An arginine on one strand of the target lay ringed by the antibody's heavy-chain loops, which met it with backbone atoms, acidic side chains and a tyrosine. The target was a pyridoxamine 5'-phosphate oxidase N-terminal domain-containing protein from Streptomyces, and the binder was an antibody Fv. All structures and binding effects described here were computed, not measured.

Target sequence: MSEPCPPHPEASQPFGAPHPSPAPHASPAPDSEAATRLARERNVWLCTSRANGTPHVTPVWFVHHLGRWWIGSDERAVKIRNIRRSPTVSLALEDGDHPLVAEGTTRVLTTPFPPEIVAAFREKYGWDVSASRPGAGARVLLEVRTVRWLLAGTAQ

Starting design: VH: EVQLVQSGAEVKKPGSSVKVSCKASGYTFSDHYISWVRQAPGQGLEWMGEIDPENGIPYYAQKFQGRVTITADESTSTAYMELSSLRSEDTAVYYCARLSLRLGGALDYWGQGTLVTVSS VL: NFMLTQPHSVSESPGKTVTISCTRSSGKLISGSLQWYQQRPGSAPTTVIYRANERPSGVPDRFSGSIDSSSNSASLTISGLKTEDEADYYCQSYGDYSNDPVFGGGTKLTVL

Predicted structure:
Amino acid sequence: MSEPCPPHPEASQPFGAPHPSPAPHASPAPDSEAATRLARERNVWLCTSRANGTPHVTPVWFVHHLGRWWIGSDERAVKIRNIRRSPTVSLALEDGDHPLVAEGTTRVLTTPFPPEIVAAFREKYGWDVSASRPGAGARVLLEVRTVRWLLAGTAQ
Amino acid sequence: EVQLVQSGAEVKKPGSSVKVSCKASGYTFSDHYISWVRQAPGQGLEWMGEIDPENGIPYYAQKFQGRVTITADESTSTAYMELSSLRSEDTAVYYCARLSLRLGGALDYWGQGTLVTVSS
Amino acid sequence: NFMLTQPHSVSESPGKTVTISCTRSSGKLISGSLQWYQQRPGSAPTTVIYRANERPSGVPDRFSGSIDSSSNSASLTISGLKTEDEADYYCQSYGDYSNDPVFGGGTKLTVL
């Protein structure tokens, strides 16, 4: 029988109150296959928020490095407009039977990009993430800092 | 040319709070996270948290969650760290430092440090 | 979570070479995110090595860094030791899935 009242105390206690918060909730750690999946899997589904609060979900190429997800984009893309307004995102790899899902926050970097990230995209995709094309908007690099792992890759 | 200048030393009673400032100059403030690291007397470096000044979102070490508040004011290029419910073991030098992702996540410039003494 | 383990202290004479180790307890040490900081007595830390083996402008080339994958460790090597090198040295890196920097415990270098 589940506890009927998980009275998470209103954490809005006044600033400076001596009473400690309840024990923090640990997010699950990624499972033993997570590093391999992040290195090998080609696409991640990136969920961003539109101005009206509705979700926007697209598949994107990525590399995972420094505890972060890195995603190249044209500066004019819908996802860039969304994250400049609201930087919180969700990311899910493709296998729903072993779901690996992160929630994170973003910032947008302009060129020059960190050289290890450019090299990682070249290794994984054979592609220069920083290369611009005539007529396209400037290239940007999304840094997605993982705030928590919602689902850690374990079978469902 | 990059400088991080911190507020002066403070003496505090147990149970009170302290707020340390860190004024940045010589670069575009929103381009880099500002990290906070403390060092108790004779001890090593302990990361407390950081802030992304571009979006104002702070990140905290688990140990300090609930007691630390990190903010940034882009108009003054100043970051702040406030630690509440002070205890004697919070006596330390508190540093701000700039994080550079292009340098592999290095803390490439440090403030001069702020001594906070908590005594009864 | 992982730890970065450093020797508590090392000492060596002026003009000689010293090596300070930094060993990661679990998971693979990543060269692209391994830093060394120098902290002289009474002063703030300064960066002497980033990304395992690169020096910031102004750091003498007698400071060098390396990674040994087989021992899962990094090394800071200081050649031609000078008395001004007497300081505490910290390594720092990141885990695979966390953005929180992890510091080594620090090594006190004494130049005798």
């Amino acid at each position: 029988m589940s506890e009927p009242c998980p009275p998470h105390p209103e954490a809005s206690q006044p600033f400076g109150a001596p009473h400690p918060s309840p024990a923090p909730h640990a997010s699950p750690a990624p499972d033993s296959e997570a590093a391999t999946r992040l290195a090998r899997e080609r696409n991640v589904w990136l969920c961003t928020s539109r101005a009206n609060g509705t979700p926007h979900v697209t598949p994107v190429w990525f590399v995972h490095h420094l505890g972060r997800w890195w995603i190249g984009s044209d500066e004019r893309a819908v996802k860039i407009r969304n994250i400049r307004r609201s930087p919180t995102v969700s990311l899910a790899l493709e296998d729903g039977d072993h779901p690996l899902v992160a929630e994170g926050t973003t910032r947008v970097l302009t060129t020059p990009f960190p050289p290890e990230i450019v090299a990682a995209f070249r290794e994984k995709y054979g592609w220069d993430v920083s290369a611009s094309r005539p007529g396209a908007g400037a290239r940007v690099l999304l840094e997605v800092r993982t705030v928590r792992w919602l689902l850690a890759g374990t079978a469902q | 040319e990059v400088q991080l200048v911190q507020s002066g030393a403070e003496v505090k009673k147990p149970g009170s709070s302290v707020k340390v400032s860190c004024k940045a100059s010589g670069y575009t403030f929103s381009d880099h996270y500002i990290s906070w690291v403390r060092q108790a007397p004779g001890q090593g470096l302990e990361w407390m948290g950081e802030i992304d000044p571009e979006n104002g979102i702070p990140y905290y070490a688990q140990k300090f969650q609930g007691r630390v508040t990190i903010t940034a004011d882009e108009s003054t290029s100043t970051a702040y760290m406030e630690l509440s419910s002070l205890r004697s073991e919070d006596t330390a030098v508190y540093y701000c430092a700039r994080l550079s992702l292009r340098l592999g996540g290095a803390l490439d410039y440090w403030g001069q440090g702020t001594l906070v003494t908590v005594s009864s | 979570n992982f730890m970065l383990t450093q020797p508590h202290s090392v000492s060596e004479s002026p003009g000689k070479t010293v090596t300070i180790s930094c060993t990661r307890s679990s998971g693979k040490l990543i060269s692209g995110s391994l830093q060394w900081y120098q902290q002289r007595p009474g002063s703030a830390p300064t960066t002497v090595i980033y990304r395992a083996n690169e020096r910031p402008s102004g750091v003498p080339d007698r400071f060098s860094g390396s990674i040994d994958s087989s021992s899962n460790s990094a090394s800071l090597t200081i050649s031609g030791l000078k008395t001004e090198d007497e300081a505490d040295y910290y390594c720092q890196s990141y885990g695979d899935y966390s953005n929180d920097p992890v510091f080594g415990g620090g090594t006190k270098l004494t130049v005798l």

Numbering is sequential along each chain. Binder residues are marked heavy or light, and unmarked residues belong to the target. The template is the best design at each point.

## Trial 1: heavy S30T and E54Q

Heavy S30T with E54Q was predicted to come out ahead of the starting design and became the template. Heavy position 30 kept its backbone hydrogen bond to the ringed arginine, R107. Heavy Q54 gave up a salt bridge to R107, lying against it instead and hydrogen-bonding to the V108 backbone. The neighbouring heavy D52 already paired with R107, so a second acid may have been redundant, though neither swap was tested alone.

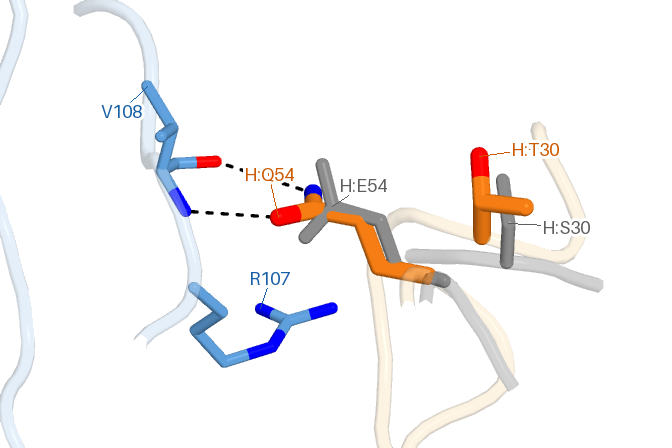
Heavy S30T and E54Q beside R107 and V108, with old side chains gray, new ones orange and target residues blue. Dashes in these pictures mark polar contacts in a single prediction; the text follows the consensus of the predictions, so the two can differ.

## Trial 2: heavy D52G and light D96N

Our calculations indicated that heavy D52G with light D96N strongly disfavored complex formation. Heavy D52 had formed a salt bridge with R107, and light D96 a backbone hydrogen bond with G67. The variant could not be placed reliably on the target. Losing the charge pair was a plausible but unproven cause.

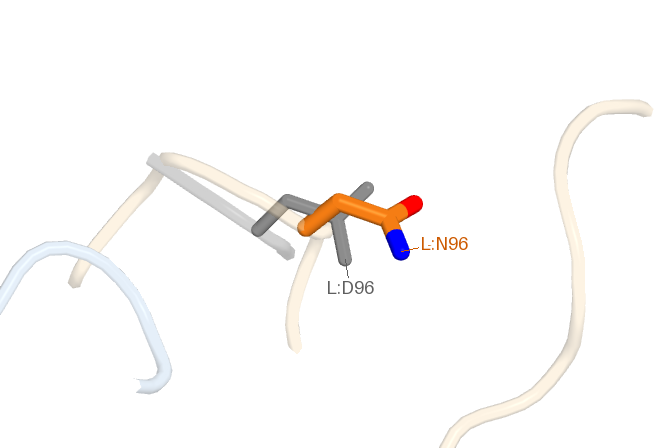
Light D96N, with no target residue near enough to draw.

## Trial 3: light N99A

The light N99A swap greatly helped predicted binding and was carried forward. In CDR-L3, the asparagine had hydrogen-bonded to R68 and the T146 backbone. Alanine lost those bonds but still rested against R68 and R145. Heavy L101 now reached R68, while light Y97 traded contact with H64 for A34 and L38. The smaller side chain probably let the surrounding loops settle more favorably.

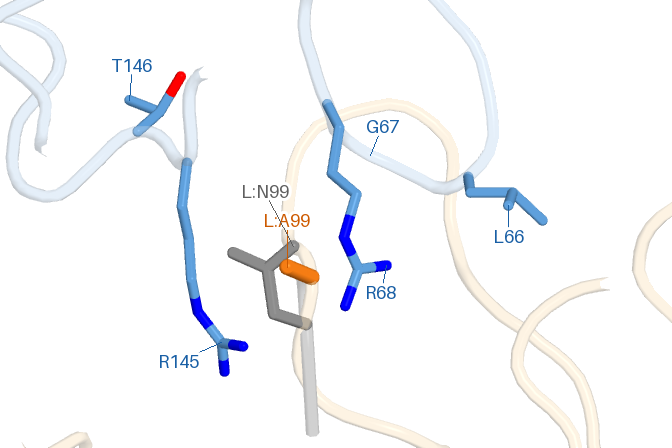
Light N99A among R68, R145 and T146.

## Trial 4: light K28N

Light K28N came out level with the template in the predictions and was not kept. Neither side chain made lasting contact with the target from this CDR-L1 position.

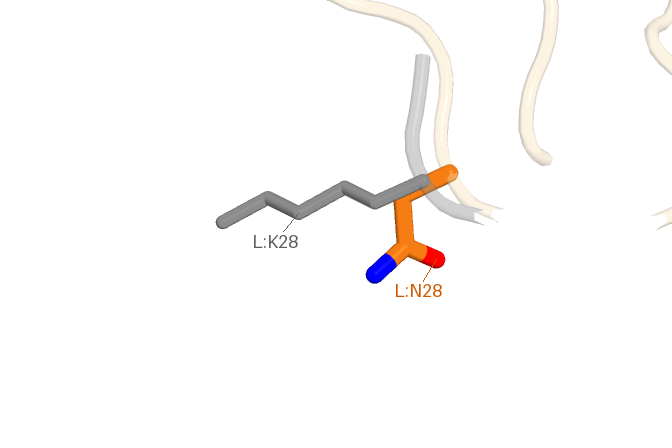
Light K28N, with no target residue in drawing range.

## Trial 5: heavy Y33I and R102L

By our calculations, heavy Y33I with R102L disfavored the complex. Isoleucine still touched R107 but lost the tyrosine's packing and hydrogen bond with E143. In CDR-H3, leucine lay against P112 and F113 but could not replace the arginine's hydrogen bonds to T110 and P112. Either polar loss could have been responsible.

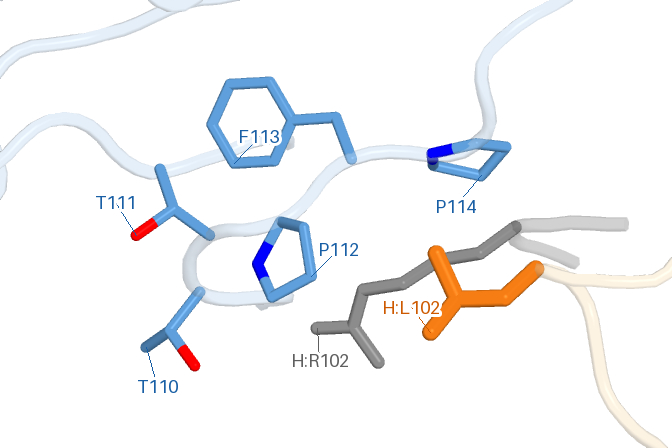
Heavy R102L beside the target loop from T110 to P114.

## Trial 6: heavy R102P and light G95Y

Combining heavy R102P with light G95Y hurt predicted binding. Proline, which cannot donate hydrogen bonds, only grazed the loop that heavy R102 had held. Light Y95 lost the glycine's backbone bond to G67, and the salt bridge from light R51 to E116 also disappeared. The cost could not be divided between the swaps.

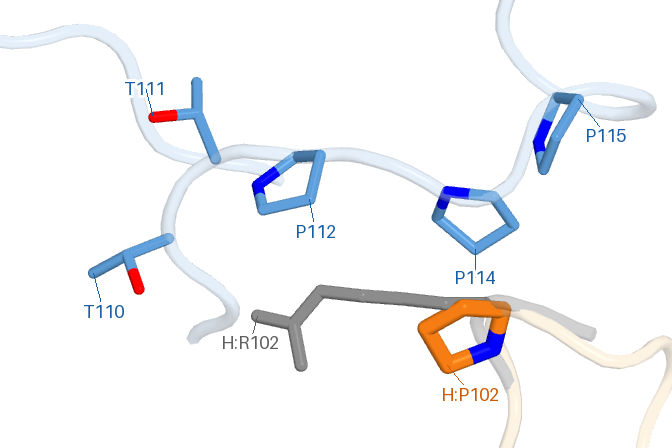
Heavy R102P near T110, P112, P114 and P115.

## Trial 7: light S33G and D96Y

Light S33G with D96Y was predicted to finish level with the template, which stayed unchanged. Glycine gave up most of the serine's contact with L66. At light position 96, a backbone bond to H64 gave way to one with G67, and the new ring leaned on A35 and H64. Gains and losses may have cancelled, or all been small.

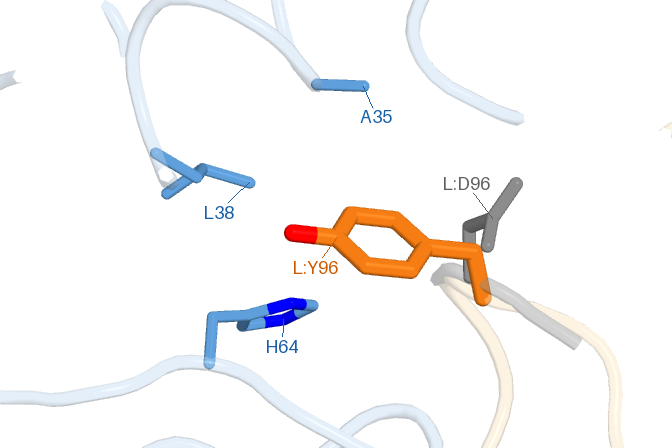
Light D96Y with A35, L38 and H64.

## Trial 8: light S98N

Our calculations indicated that light S98N was neutral toward complex formation, and it was set aside. Serine and asparagine alike merely brushed L66 and G67.

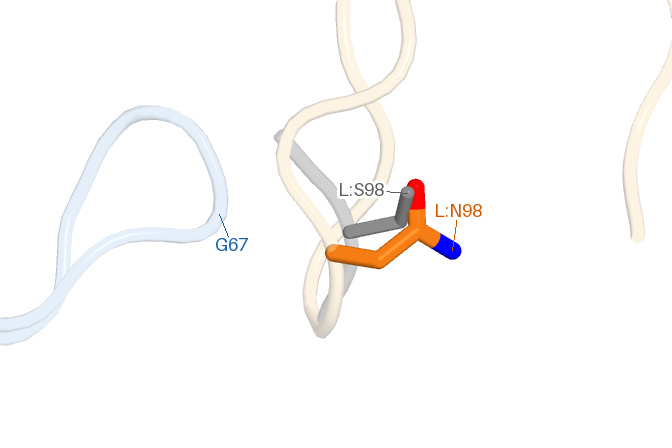
Light S98N next to G67.

## Trial 9: light Y97F

The light Y97F swap was neutral for predicted binding, and tyrosine stayed. Phenylalanine lost the hydrogen bond to the A35 backbone but nestled among the same P30, A34, A35, L38 and W149, and also reached D31. On this largely nonpolar patch, the hydroxyl appeared dispensable.

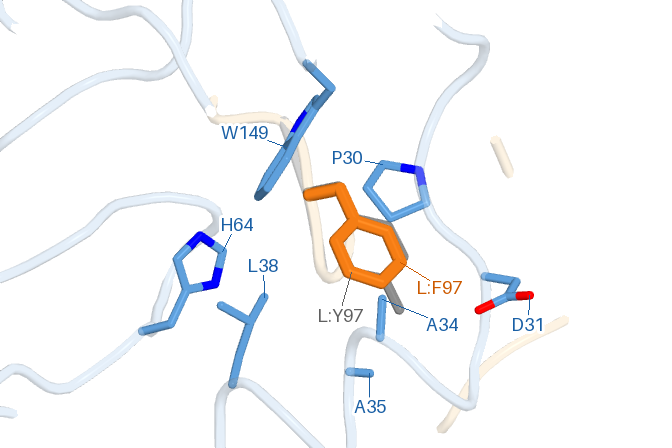
Light Y97F among P30, A34, A35, L38 and W149.

## Trial 10: heavy I57T and L99W

Heavy I57T with L99W was predicted to fall behind the template. Threonine kept contact with T105 but lost the isoleucine's reach to P22 and P87. Tryptophan pressed against R68, which leucine had only skimmed. The binder shifted, making some new contacts but breaking the bond from heavy R102 to the T110 backbone. Added bulk, lost nonpolar surface or both may have moved it.

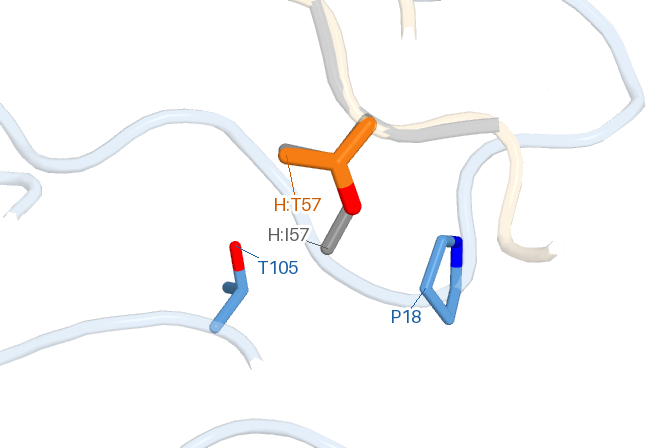
Heavy I57T near P18 and T105, with the old binder laid onto the new pose.

## Trial 11: heavy S100N and light S33G

Our calculations indicated that heavy S100N with light S33G favored complex formation, and both entered the template. Heavy position 100 had no persistent target contact before or after. Light G33 again drew back from L66, and light I30 now met that leucine. These contacts did not clearly explain the gain, and light S33G had earlier been part of a neutral pair.

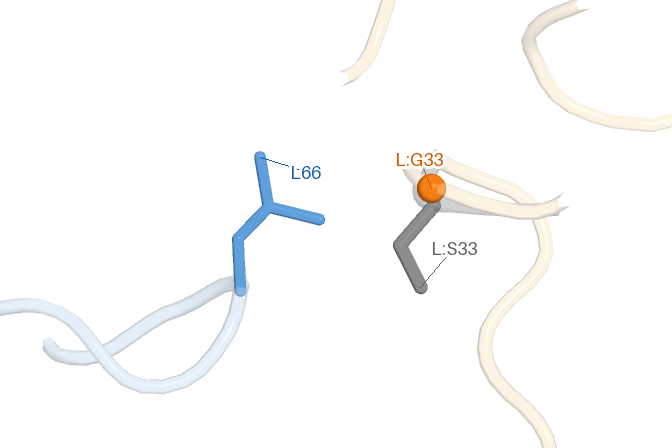
Light S33G beside L66.

## Trial 12: heavy E50Y and N55F

Together, heavy E50Y and N55F severely hurt predicted binding. Tyrosine replaced a salt bridge to R145 with packing there and hydrogen bonds to R68 and R145. Phenylalanine abandoned the asparagine's bond to the T106 backbone and lay against R84 and P87. Bulky neutral rings in CDR-H2 seemed poor substitutes for a matched charge and a compact amide, though their separate effects were unknown.

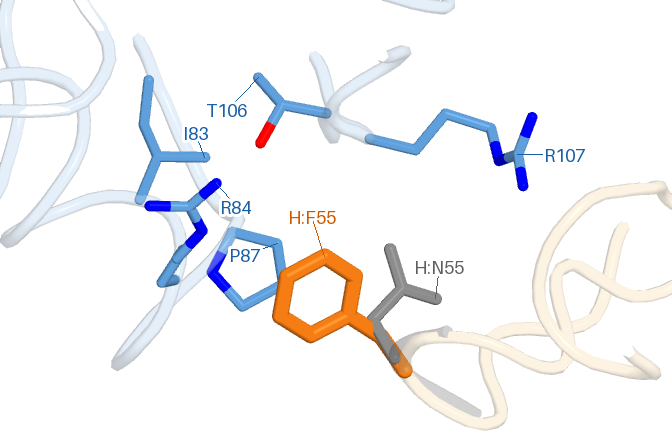
Heavy N55F with R84, P87, T106 and R107.

## Trial 13: heavy I57L and light G32P

Heavy I57L with light G32P was predicted to match the template and was not adopted. Leucine held on to P87 and T105 but lost H19. Proline sat more closely against H65 and E116, while light I30 left L66, apparently an even exchange.

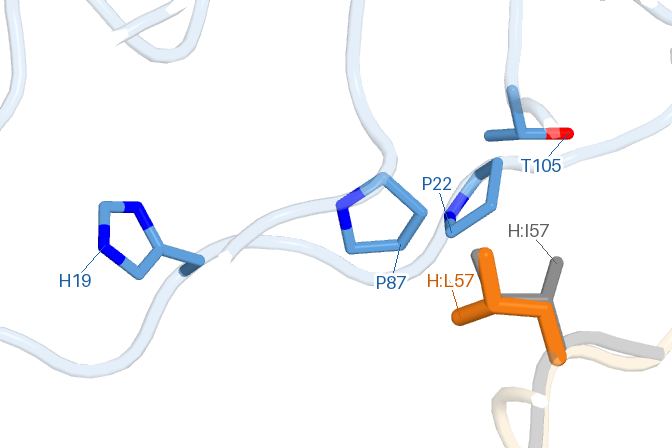
Heavy I57L among H19, P22, P87 and T105.

## Trial 14: light D96M

Light D96M was computed to be neutral toward complex formation, so aspartate remained. A backbone bond to H64 vanished, and methionine gained contact with A35 as light Y97 lost it. The negative charge seemed unnecessary here.

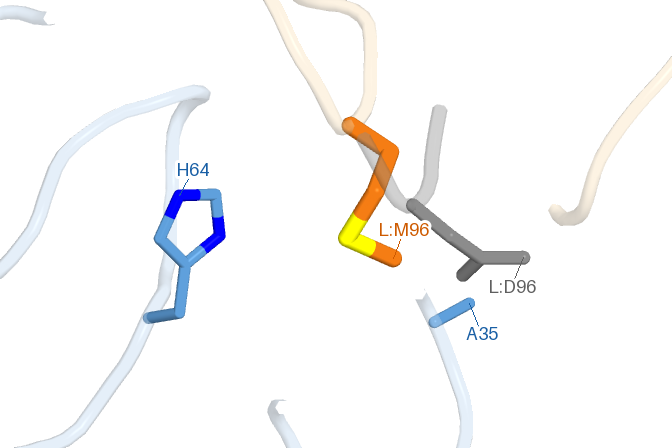
Light D96M beside A35 and H64.

## Trial 15: light S98H

The light S98H swap left predicted binding about the same and was dropped. Like serine and asparagine, histidine scarcely reached L66 and G67.

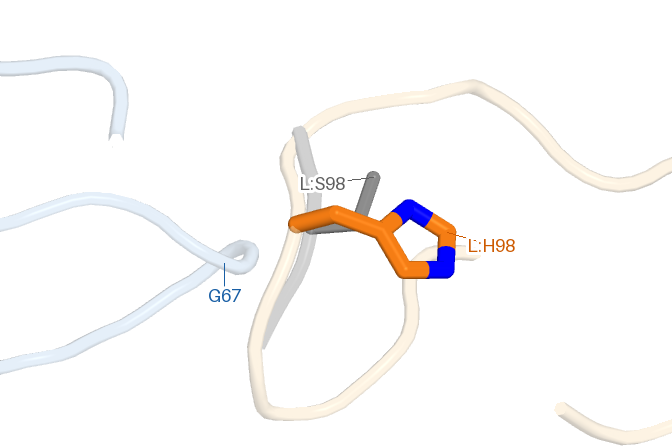
Light S98H next to G67.

## Trial 16: heavy G56Y and Y59H

Heavy G56Y with Y59H came out level in the predictions, and the template stood. Heavy Y56 found no stable partner, where glycine had grazed H19. Heavy H59 stayed against R145 and hydrogen-bonded to it, perhaps offsetting the tyrosine's lost bond to T105.

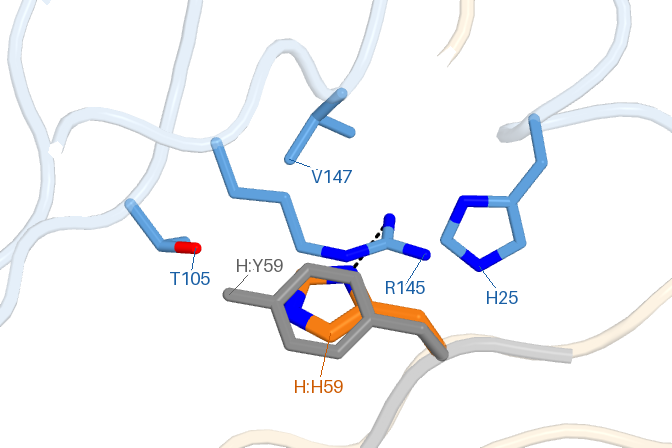
Heavy Y59H with H25, T105, R145 and V147.

## What the target wanted

The best design carried heavy S30T, E54Q and S100N with light S33G and N99A. It had a confidently modelled interface and was predicted to bind far better than the start.

Final design: VH: EVQLVQSGAEVKKPGSSVKVSCKASGYTFTDHYISWVRQAPGQGLEWMGEIDPQNGIPYYAQKFQGRVTITADESTSTAYMELSSLRSEDTAVYYCARLNLRLGGALDYWGQGTLVTVSS VL: NFMLTQPHSVSESPGKTVTISCTRSSGKLISGGLQWYQQRPGSAPTTVIYRANERPSGVPDRFSGSIDSSSNSASLTISGLKTEDEADYYCQSYGDYSADPVFGGGTKLTVL

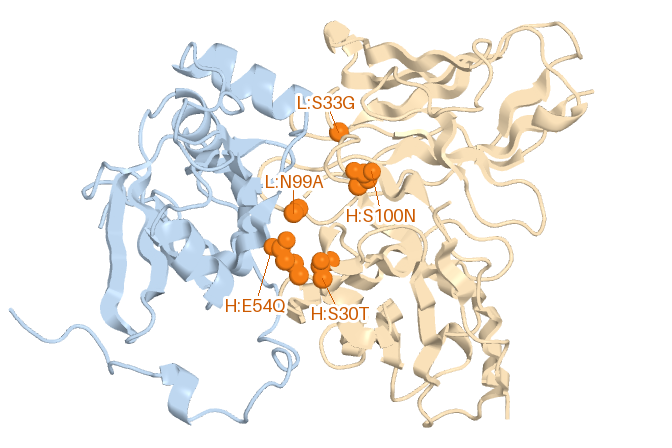
The final complex, with the target pale blue, the binder pale orange and side chains that differ from the start as orange spheres.

The predictions favored acidic partners for the target's strand arginines: heavy D52 for R107, and heavy E50 for R145, which light D100 also paired with. Around them, heavy Y33 hydrogen-bonded to E143, while heavy Q54, N55 and R102 offered polar side chains to exposed target backbone. Nonpolar contact came from an aromatic ring at light 97, a branched aliphatic side chain at heavy 57, and heavy L101. The clearest single preference was for a small alanine over asparagine at light 99, beside R68 and R145. Light positions 28, 96 and 98 tolerated change without predicted gain, apart from the pair that included heavy D52G.

The predictions disfavored variants that removed the acids at heavy 50 or 52, made heavy 33, 55 or 102 nonpolar, put threonine at heavy 57, or placed large rings at heavy 99 or light 95. Each of those warnings came from paired swaps, so it applied most firmly to the combination tried.